# A minibinder against the abasic site processing protein

The target was the abasic site processing protein from Pseudomonadota, possibly a single domain of it.

Target sequence: MCLNYKAGSKEIVAGLTGADIDGASSWSDEIWQDYAAPVIRAGQGGAPELIVGTYGMVPRRIQQPDIRQSTMNARAETIASKPAYSRQWHTVQTCLLPTQWFYEPNYESGFAERWAIGMADDQPFCVAGIWKPWTEEDGSCTFSFAQITINADGHPLMNLFHKPGEEKRSLVIVPRSQYRHWLNIDSPQAARAILALYPAGLMKAWRATKGRRTRPMPVSLF

Starting binder: MDDDDDDADDREEEMEILADFLEDEIAKLRKAARKKGGDPSEIRFLIRAIRRLLDALIKIARR

Predicted structure:
Amino acid sequence: MCLNYKAGSKEIVAGLTGADIDGASSWSDEIWQDYAAPVIRAGQGGAPELIVGTYGMVPRRIQQPDIRQSTMNARAETIASKPAYSRQWHTVQTCLLPTQWFYEPNYESGFAERWAIGMADDQPFCVAGIWKPWTEEDGSCTFSFAQITINADGHPLMNLFHKPGEEKRSLVIVPRSQYRHWLNIDSPQAARAILALYPAGLMKAWRATKGRRTRPMPVSLF
Amino acid sequence: MDDDDDDADDREEEMEILADFLEDEIAKLRKAARKKGGDPSEIRFLIRAIRRLLDALIKIARR
Repeated sequence: MCLNYKAGSKEIVAGLTGADIDGASSWSDEIWQDYAAPVIRAGQGGAPELIVGTYGMVPRRIQQPDIRQSTMNARAETIASKPAYSRQWHTVQTCLLPTQWFYEPNYESGFAERWAIGMADDQPFCVAGIWKPWTEEDGSCTFSFAQITINADGHPLMNLFHKPGEEKRSLVIVPRSQYRHWLNIDSPQAARAILALYPAGLMKAWRATKGRRTRPMPVSLF
Repeated sequence: MDDDDDDADDREEEMEILADFLEDEIAKLRKAARKKGGDPSEIRFLIRAIRRLLDALIKIARR
């Protein structure tokens, strides 16, 4: 389960995805639950469009600190049936989440130690997600997203993370050649066909200092 | 859309999400209650979490 990741600067997001970036948009370096993050969806003509959404498939009124449940990661095996994800999955509200690297716990020491995982060539990438708009109590529109995960028990890099004896999971790294296809997928069946493990030889992992979760105010979207 | 109320659709979805959270917390509570040498502080923590989810449901239902 990915609790947090490093999204990337506006320059990185624009260069990676081709989306126009509004100067008023902003987000933190590290994205934690309920933090604002760059989300790429299909816009006019199927072109990449930036929205800023919060990490976790819930509206602002559920993002309170005393509600601790997480909808940040949607398991592909249950995405079609879980209330937080099922409507967005069936209506194919796919998105790309620009990422420099993501974090996973390693337990080899007997304790959770934070490791970063990214591309071996240090290039940014996108992971597969789903997104949803919400009408908030004040009538404003906000966006939420979740990252999709798949089983990684057989993946030689990703199976090194998570608790011993527990199922191993991976985010779905989308190859750049498939960005436009993923954003414009027209059925859940076609979307599921994209959900594949990324080659371990193109990835790397390194030990990272545990990040300190900060709680910036969710940023209103343009 | 003569029957669309975006606020009502969101409310239903929010209530389903919160109900799903409750099911998960209740499952954890049942597991904690069955554990040999169970920790009473874990049980109290889970009961408090369930109360907060119920409070959130009540607020949504009043909208």

All structures and binding effects described here were predicted by computation, and none was measured in an experiment.

## The first helix and the target's basic residues

The first mutant combined Glu13→Gln, Glu25→Phe, Arg52→Val and Arg63→Ile, and it ranked worse than the starting design, which remained the current lead. Binder Glu13 had formed salt bridges with target Arg87 and Lys132, Glu25 a hydrogen bond with target Gln69, and Arg52 a salt bridge with target Asp66. None of the replacements held a lasting contact, and the binder shifted. These losses probably outweighed any relief from removing Arg63's charge near target Arg61.

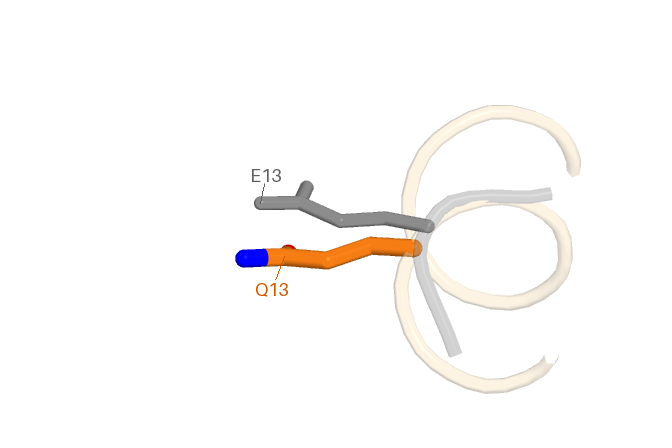
Glu13→Gln, with the old binder overlaid on the new pose, the old side chain gray and the new orange; target residues, blue in close-ups, are too distant to appear here. In every panel, a dashed line is a polar contact in that particular model; some don't hold up in repeat predictions, and the text doesn't count them.

With Glu14→Met and Asp20→Trp, both in the first helix, predicted affinity rose. Met14 gave up a salt bridge to target Arg61 but still lay against Pro59, Arg61, Ile62 and Trp134, a largely nonpolar patch suited to a flexible hydrophobic chain. Trp20 traded a salt bridge with target Lys82 for broad packing from Lys82 to Tyr85. Binder Glu12 also gained a salt bridge to target Arg87. Either mutation could have supplied the gain, and both entered the current lead.

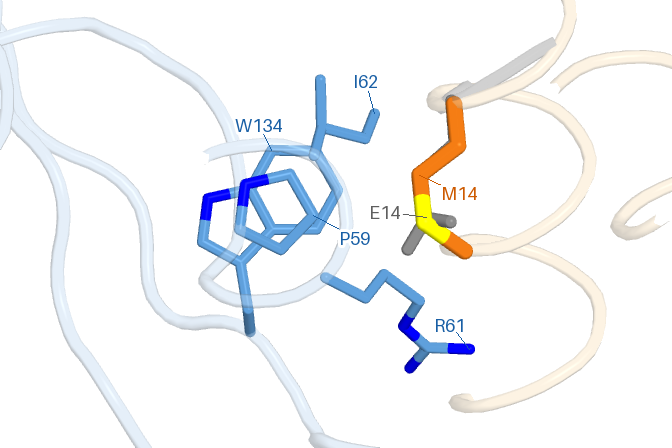
Glu14→Met beside target Pro59, Arg61, Ile62 and Trp134.

Lys28→Glu and Ala49→Tyr left the ranking about the same. Tyr49 reached from the second helix to target Ile67 and Arg68, as alanine had not, and hydrogen-bonded to Gln69 and the Arg68 backbone. Glu28 only grazed target Arg68. Packing lost by binder Trp20, Phe21 and Arg52 may have offset these additions, and neither mutation was kept.

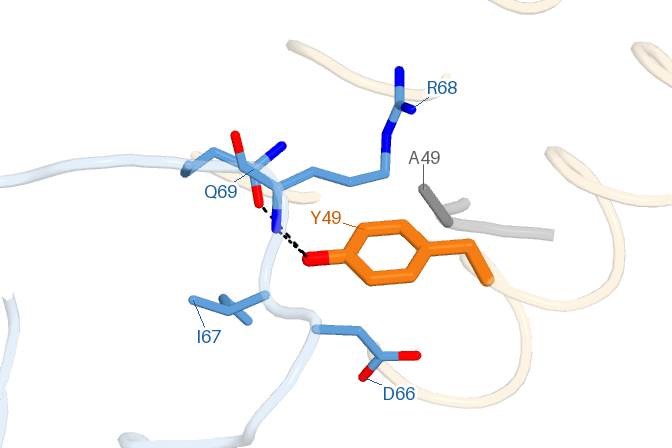
Ala49→Tyr beside target Asp66, Ile67, Arg68 and Gln69.

Glu13→Met with Ser41→Thr was computed to be strongly unfavorable. Met13 touched target Ala84 and Lys132 but could not replace glutamate's salt bridges or its hydrogen bond to target Gln88. Binder position 41 made no lasting contact either way, so losing the acid was the likelier cause.

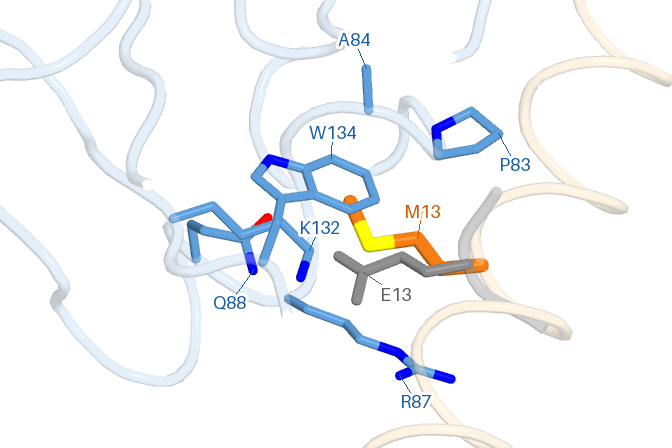
Glu13→Met near target Ala84, Arg87, Gln88 and Lys132.

When Glu12→Arg, Leu18→Phe, Arg48→Met and Ile60→Gln were combined, predicted affinity fell sharply. Charge reversal at binder position 12 removed the salt bridge to target Arg87. Phe18 extended leucine's contact with target Ile62 to Pro59 and Arg61, Gln60 hydrogen-bonded to that arginine, and Met48 stayed off the interface. The binder moved, and its Asp10 left target Lys132, Trp134 and Thr135 for Arg87. No single mutation could be blamed.

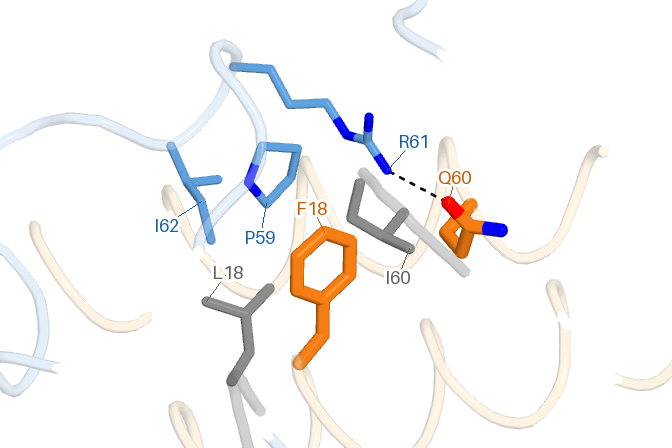
Leu18→Phe and Ile60→Gln beside target Pro59, Arg61 and Ile62.

The mutant carrying Glu13→Tyr and Phe21→Gln ranked worse. Tyr13 hydrogen-bonded to the backbone of target Met57 and Ala84 but offered no charge to Arg87 or Lys132. Gln21 made a hydrogen bond to target Gln69, where phenylalanine had covered Val58, Ile67, Gln69 and Thr71. The binder shifted, and the new bonds apparently did not repay the lost ion pairs and aromatic packing.

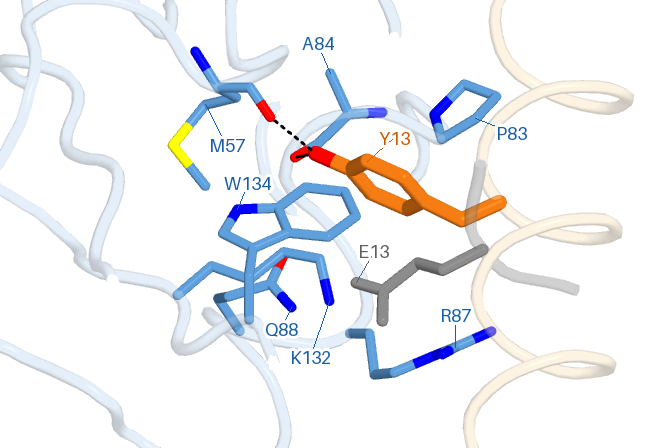
Glu13→Tyr near target Met57, Ala84, Arg87, Lys132 and Trp134.

Asp6→Arg, Glu13→Asp and Trp20→Arg were together computed to be unfavorable. Arg6 gained a hydrogen bond to target Thr135, and Asp13 preserved the salt bridges, though not the bond to target Gln88. Arg20 replaced tryptophan's broad packing with a positive charge beside target Lys82, which seemed the most plausible source of the loss.

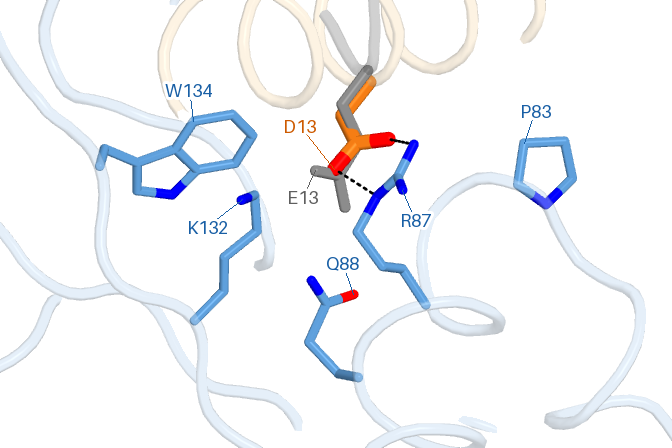
Glu13→Asp near target Arg87, Gln88, Lys132 and Trp134.

## Both helices and the target loops

Combining Glu25→Thr, Ser41→Leu, Arg48→Val and Arg52→Tyr made predicted affinity fall steeply. Arg52 had engaged both the side chain and backbone of target Asp66, whereas Tyr52 rested against Gln64. Thr25 still hydrogen-bonded to target Gln69, and binder positions 41 and 48 stayed out of contact. The binder shifted, again pulling its Asp10 from its usual partners, perhaps because the tether to Asp66 was gone.

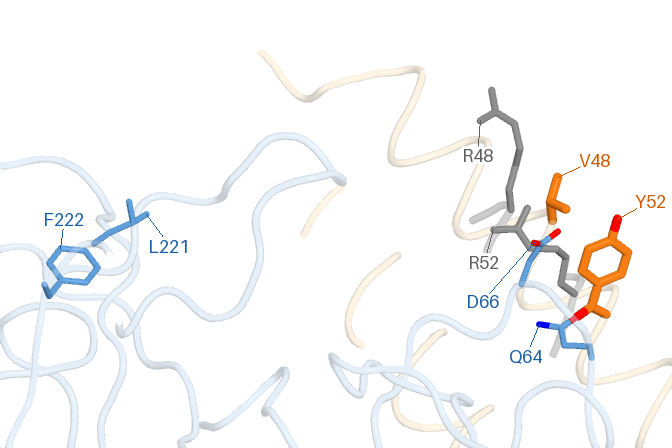
Arg52→Tyr and Arg48→Val with target Gln64, Asp66, Leu221 and Phe222.

A mutant with Asp9→Glu, Glu13→Asp, Ala49→Tyr and Arg63→Met ranked better and became the current lead. The longer Glu9 formed a salt bridge with target Arg87, which aspartate had scarcely reached, while Asp13 stayed paired with target Arg87 and Lys132. Tyr49 again hydrogen-bonded to target Gln69 and the Arg68 backbone, and the terminal Met63 settled against target Arg61. Asp13 and Tyr49 had each appeared in mutants that brought no gain, so their individual worth remained uncertain.

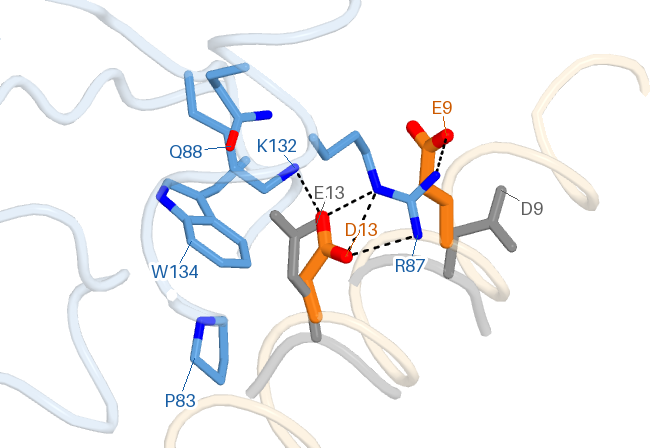
Glu13→Asp and Asp9→Glu near target Arg87, Gln88, Lys132 and Trp134.

Glu16→Gly, Asp24→Leu and Gly38→Met were computed to be favorable, and all three joined the current lead. Their own contacts did not explain why: Gly16, like glutamate, only skimmed target Pro83, Leu24 lost a hydrogen bond to target Gln69, and Met38 in the binder's loop found no partner. The benefit may have been indirect, since binder Ile17 and Ile60 gained packing against target Ile62, and Trp20 recovered contact with target Tyr85.

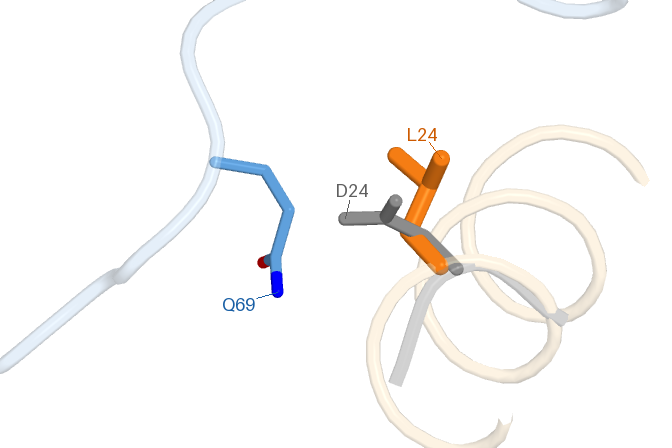
Asp24→Leu beside target Gln69.

With Met14→Phe and Glu25→Asp, the design ranked far worse. Of methionine's target partners, Phe14 retained only Ile62, suggesting that a rigid ring fitted this patch poorly. The shorter Asp25 kept a hydrogen bond to target Gln69 but lost the salt bridge that Glu25 had by then formed with target Arg68. Either loss could have contributed.

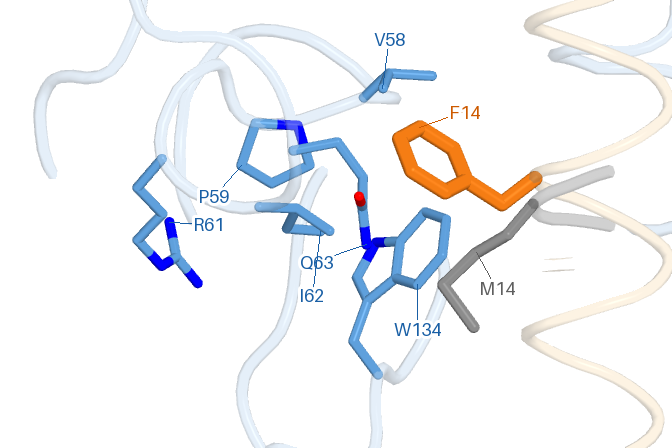
Met14→Phe near target Pro59, Arg61, Ile62 and Trp134.

## The second helix and the target stretch from Gln64 to Gln69

Asp13→Ser, Leu46→Ile, Tyr49→Leu and Met63→Phe brought a large fall in predicted affinity. The complex could not be modelled reliably, so the new contacts were unknown. On chemical grounds, serine lacked the charge to pair with target Arg87 and Lys132, and leucine lacked tyrosine's hydrogen-bonding hydroxyl.

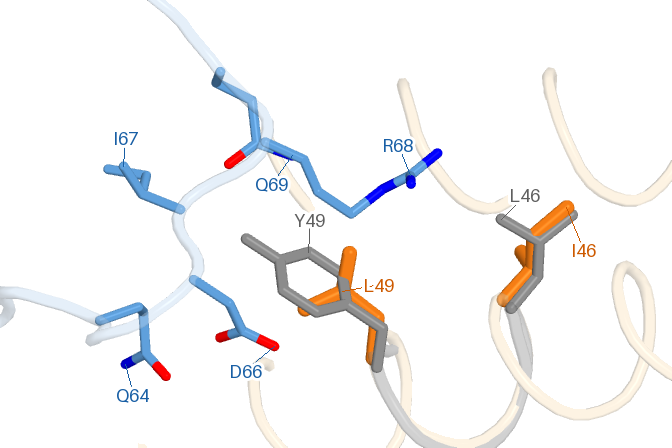
Tyr49→Leu and Leu46→Ile, overlaid on the earlier design's pose, near target Gln64 and Asp66 to Gln69.

After Lys28→Glu, Ala56→Ser and Ala61→Ser, predicted affinity was essentially unchanged, and the current lead stood. Glu28 removed a positive charge near target Arg68 without forming a salt bridge. Ser56 merely brushed target Ile62 and Gln64, and Ser61 stayed clear. Any benefit may have been cancelled as binder Arg52 lost its salt bridge to target Asp66.

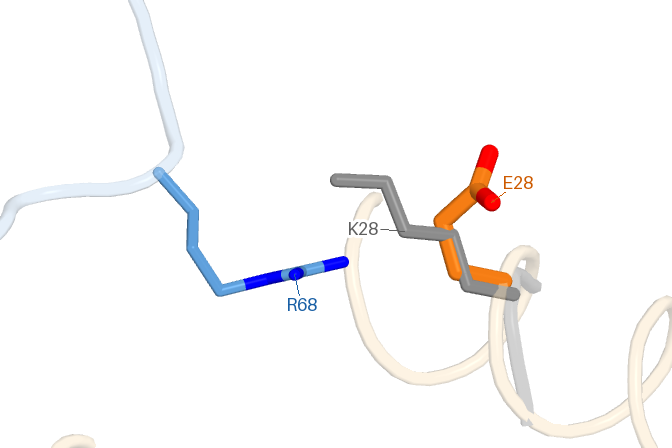
Lys28→Glu beside target Arg68.

Phe21→Ser with Tyr49→Thr was computed to be unfavorable. Ser21 gave up the ring's packing against target Val58, Gln69 and Thr71. Thr49 touched target Ile67 but made none of tyrosine's hydrogen bonds, and binder Glu25 lost its bonds to target Arg68 and Gln69. The smaller side chains probably left this loop less well supported.

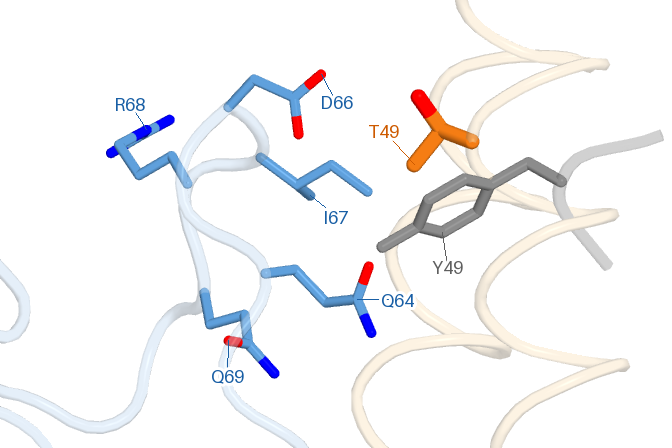
Tyr49→Thr near target Gln64 and Asp66 to Gln69.

The combination of Asp3→Glu, Trp20→Leu, Arg30→Lys and Tyr49→Arg ranked worse. Leu20 no longer held the target stretch from Lys82 to Tyr85. Arg49 turned to target Ile67 and the Asp66 backbone, leaving Arg68 and Gln69, and binder Glu25 again lost its salt bridge. Binder positions 3 and 30 lay off the interface, so the missing aromatic rings were the likelier explanation.

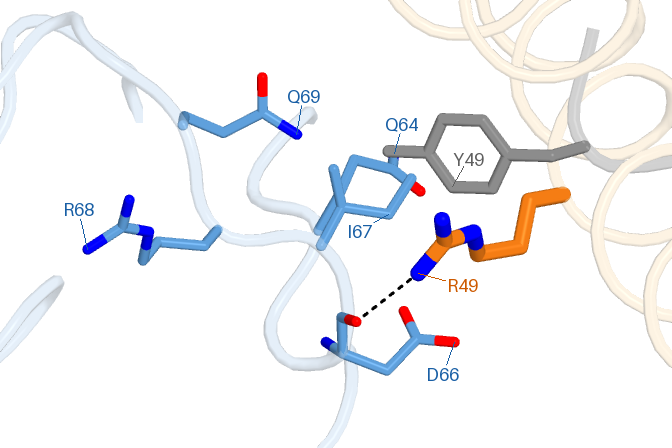
Tyr49→Arg near target Gln64 and Asp66 to Gln69.

## The interface as a whole

The best design came from the tenth mutant and ranked far better than the start, with a confidently predicted interface. It carried Asp9→Glu, Glu13→Asp, Glu14→Met, Glu16→Gly, Asp20→Trp, Asp24→Leu, Gly38→Met, Ala49→Tyr and Arg63→Met.

Final binder: MDDDDDDAEDREDMMGILAWFLELEIAKLRKAARKKGMDPSEIRFLIRYIRRLLDALIKIARM

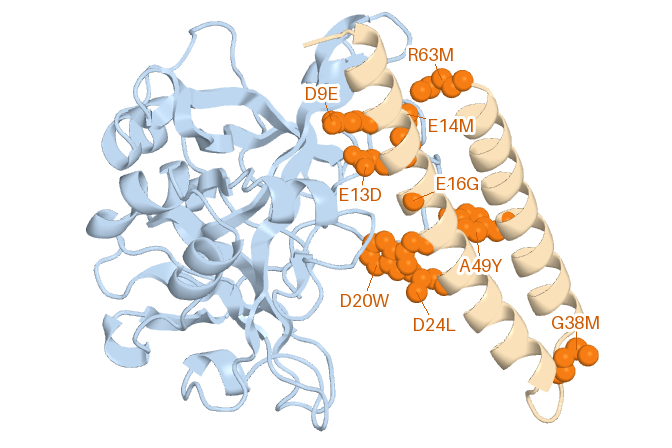
The final complex, with the target pale blue, the binder pale orange and side chains that differ from the start as orange spheres.

Because mutations always came in groups, preferences at single positions remained inferences. The predictions favored acids at binder positions 9, 10, 12 and 13, facing target Arg87 and Lys132, with either aspartate or glutamate serving at 13. Further along the helix they favored hydrophobic packing: flexible Met14, with Ile17 and Leu18, around target Ile62 and Trp134, broad Trp20 over target Lys82 to Tyr85, and Phe21 against target Val58 and Thr71. The target loop from Asp66 to Gln69 was best matched by a long acid at binder position 25, a hydrogen-bonding aromatic at 49 and arginine at 52.

The predictions disfavored mutants with a neutral residue at binder position 13 or 52, a positive charge at 12 or 20, phenylalanine at 14, or a nonaromatic replacement for Trp20, Phe21 or Tyr49.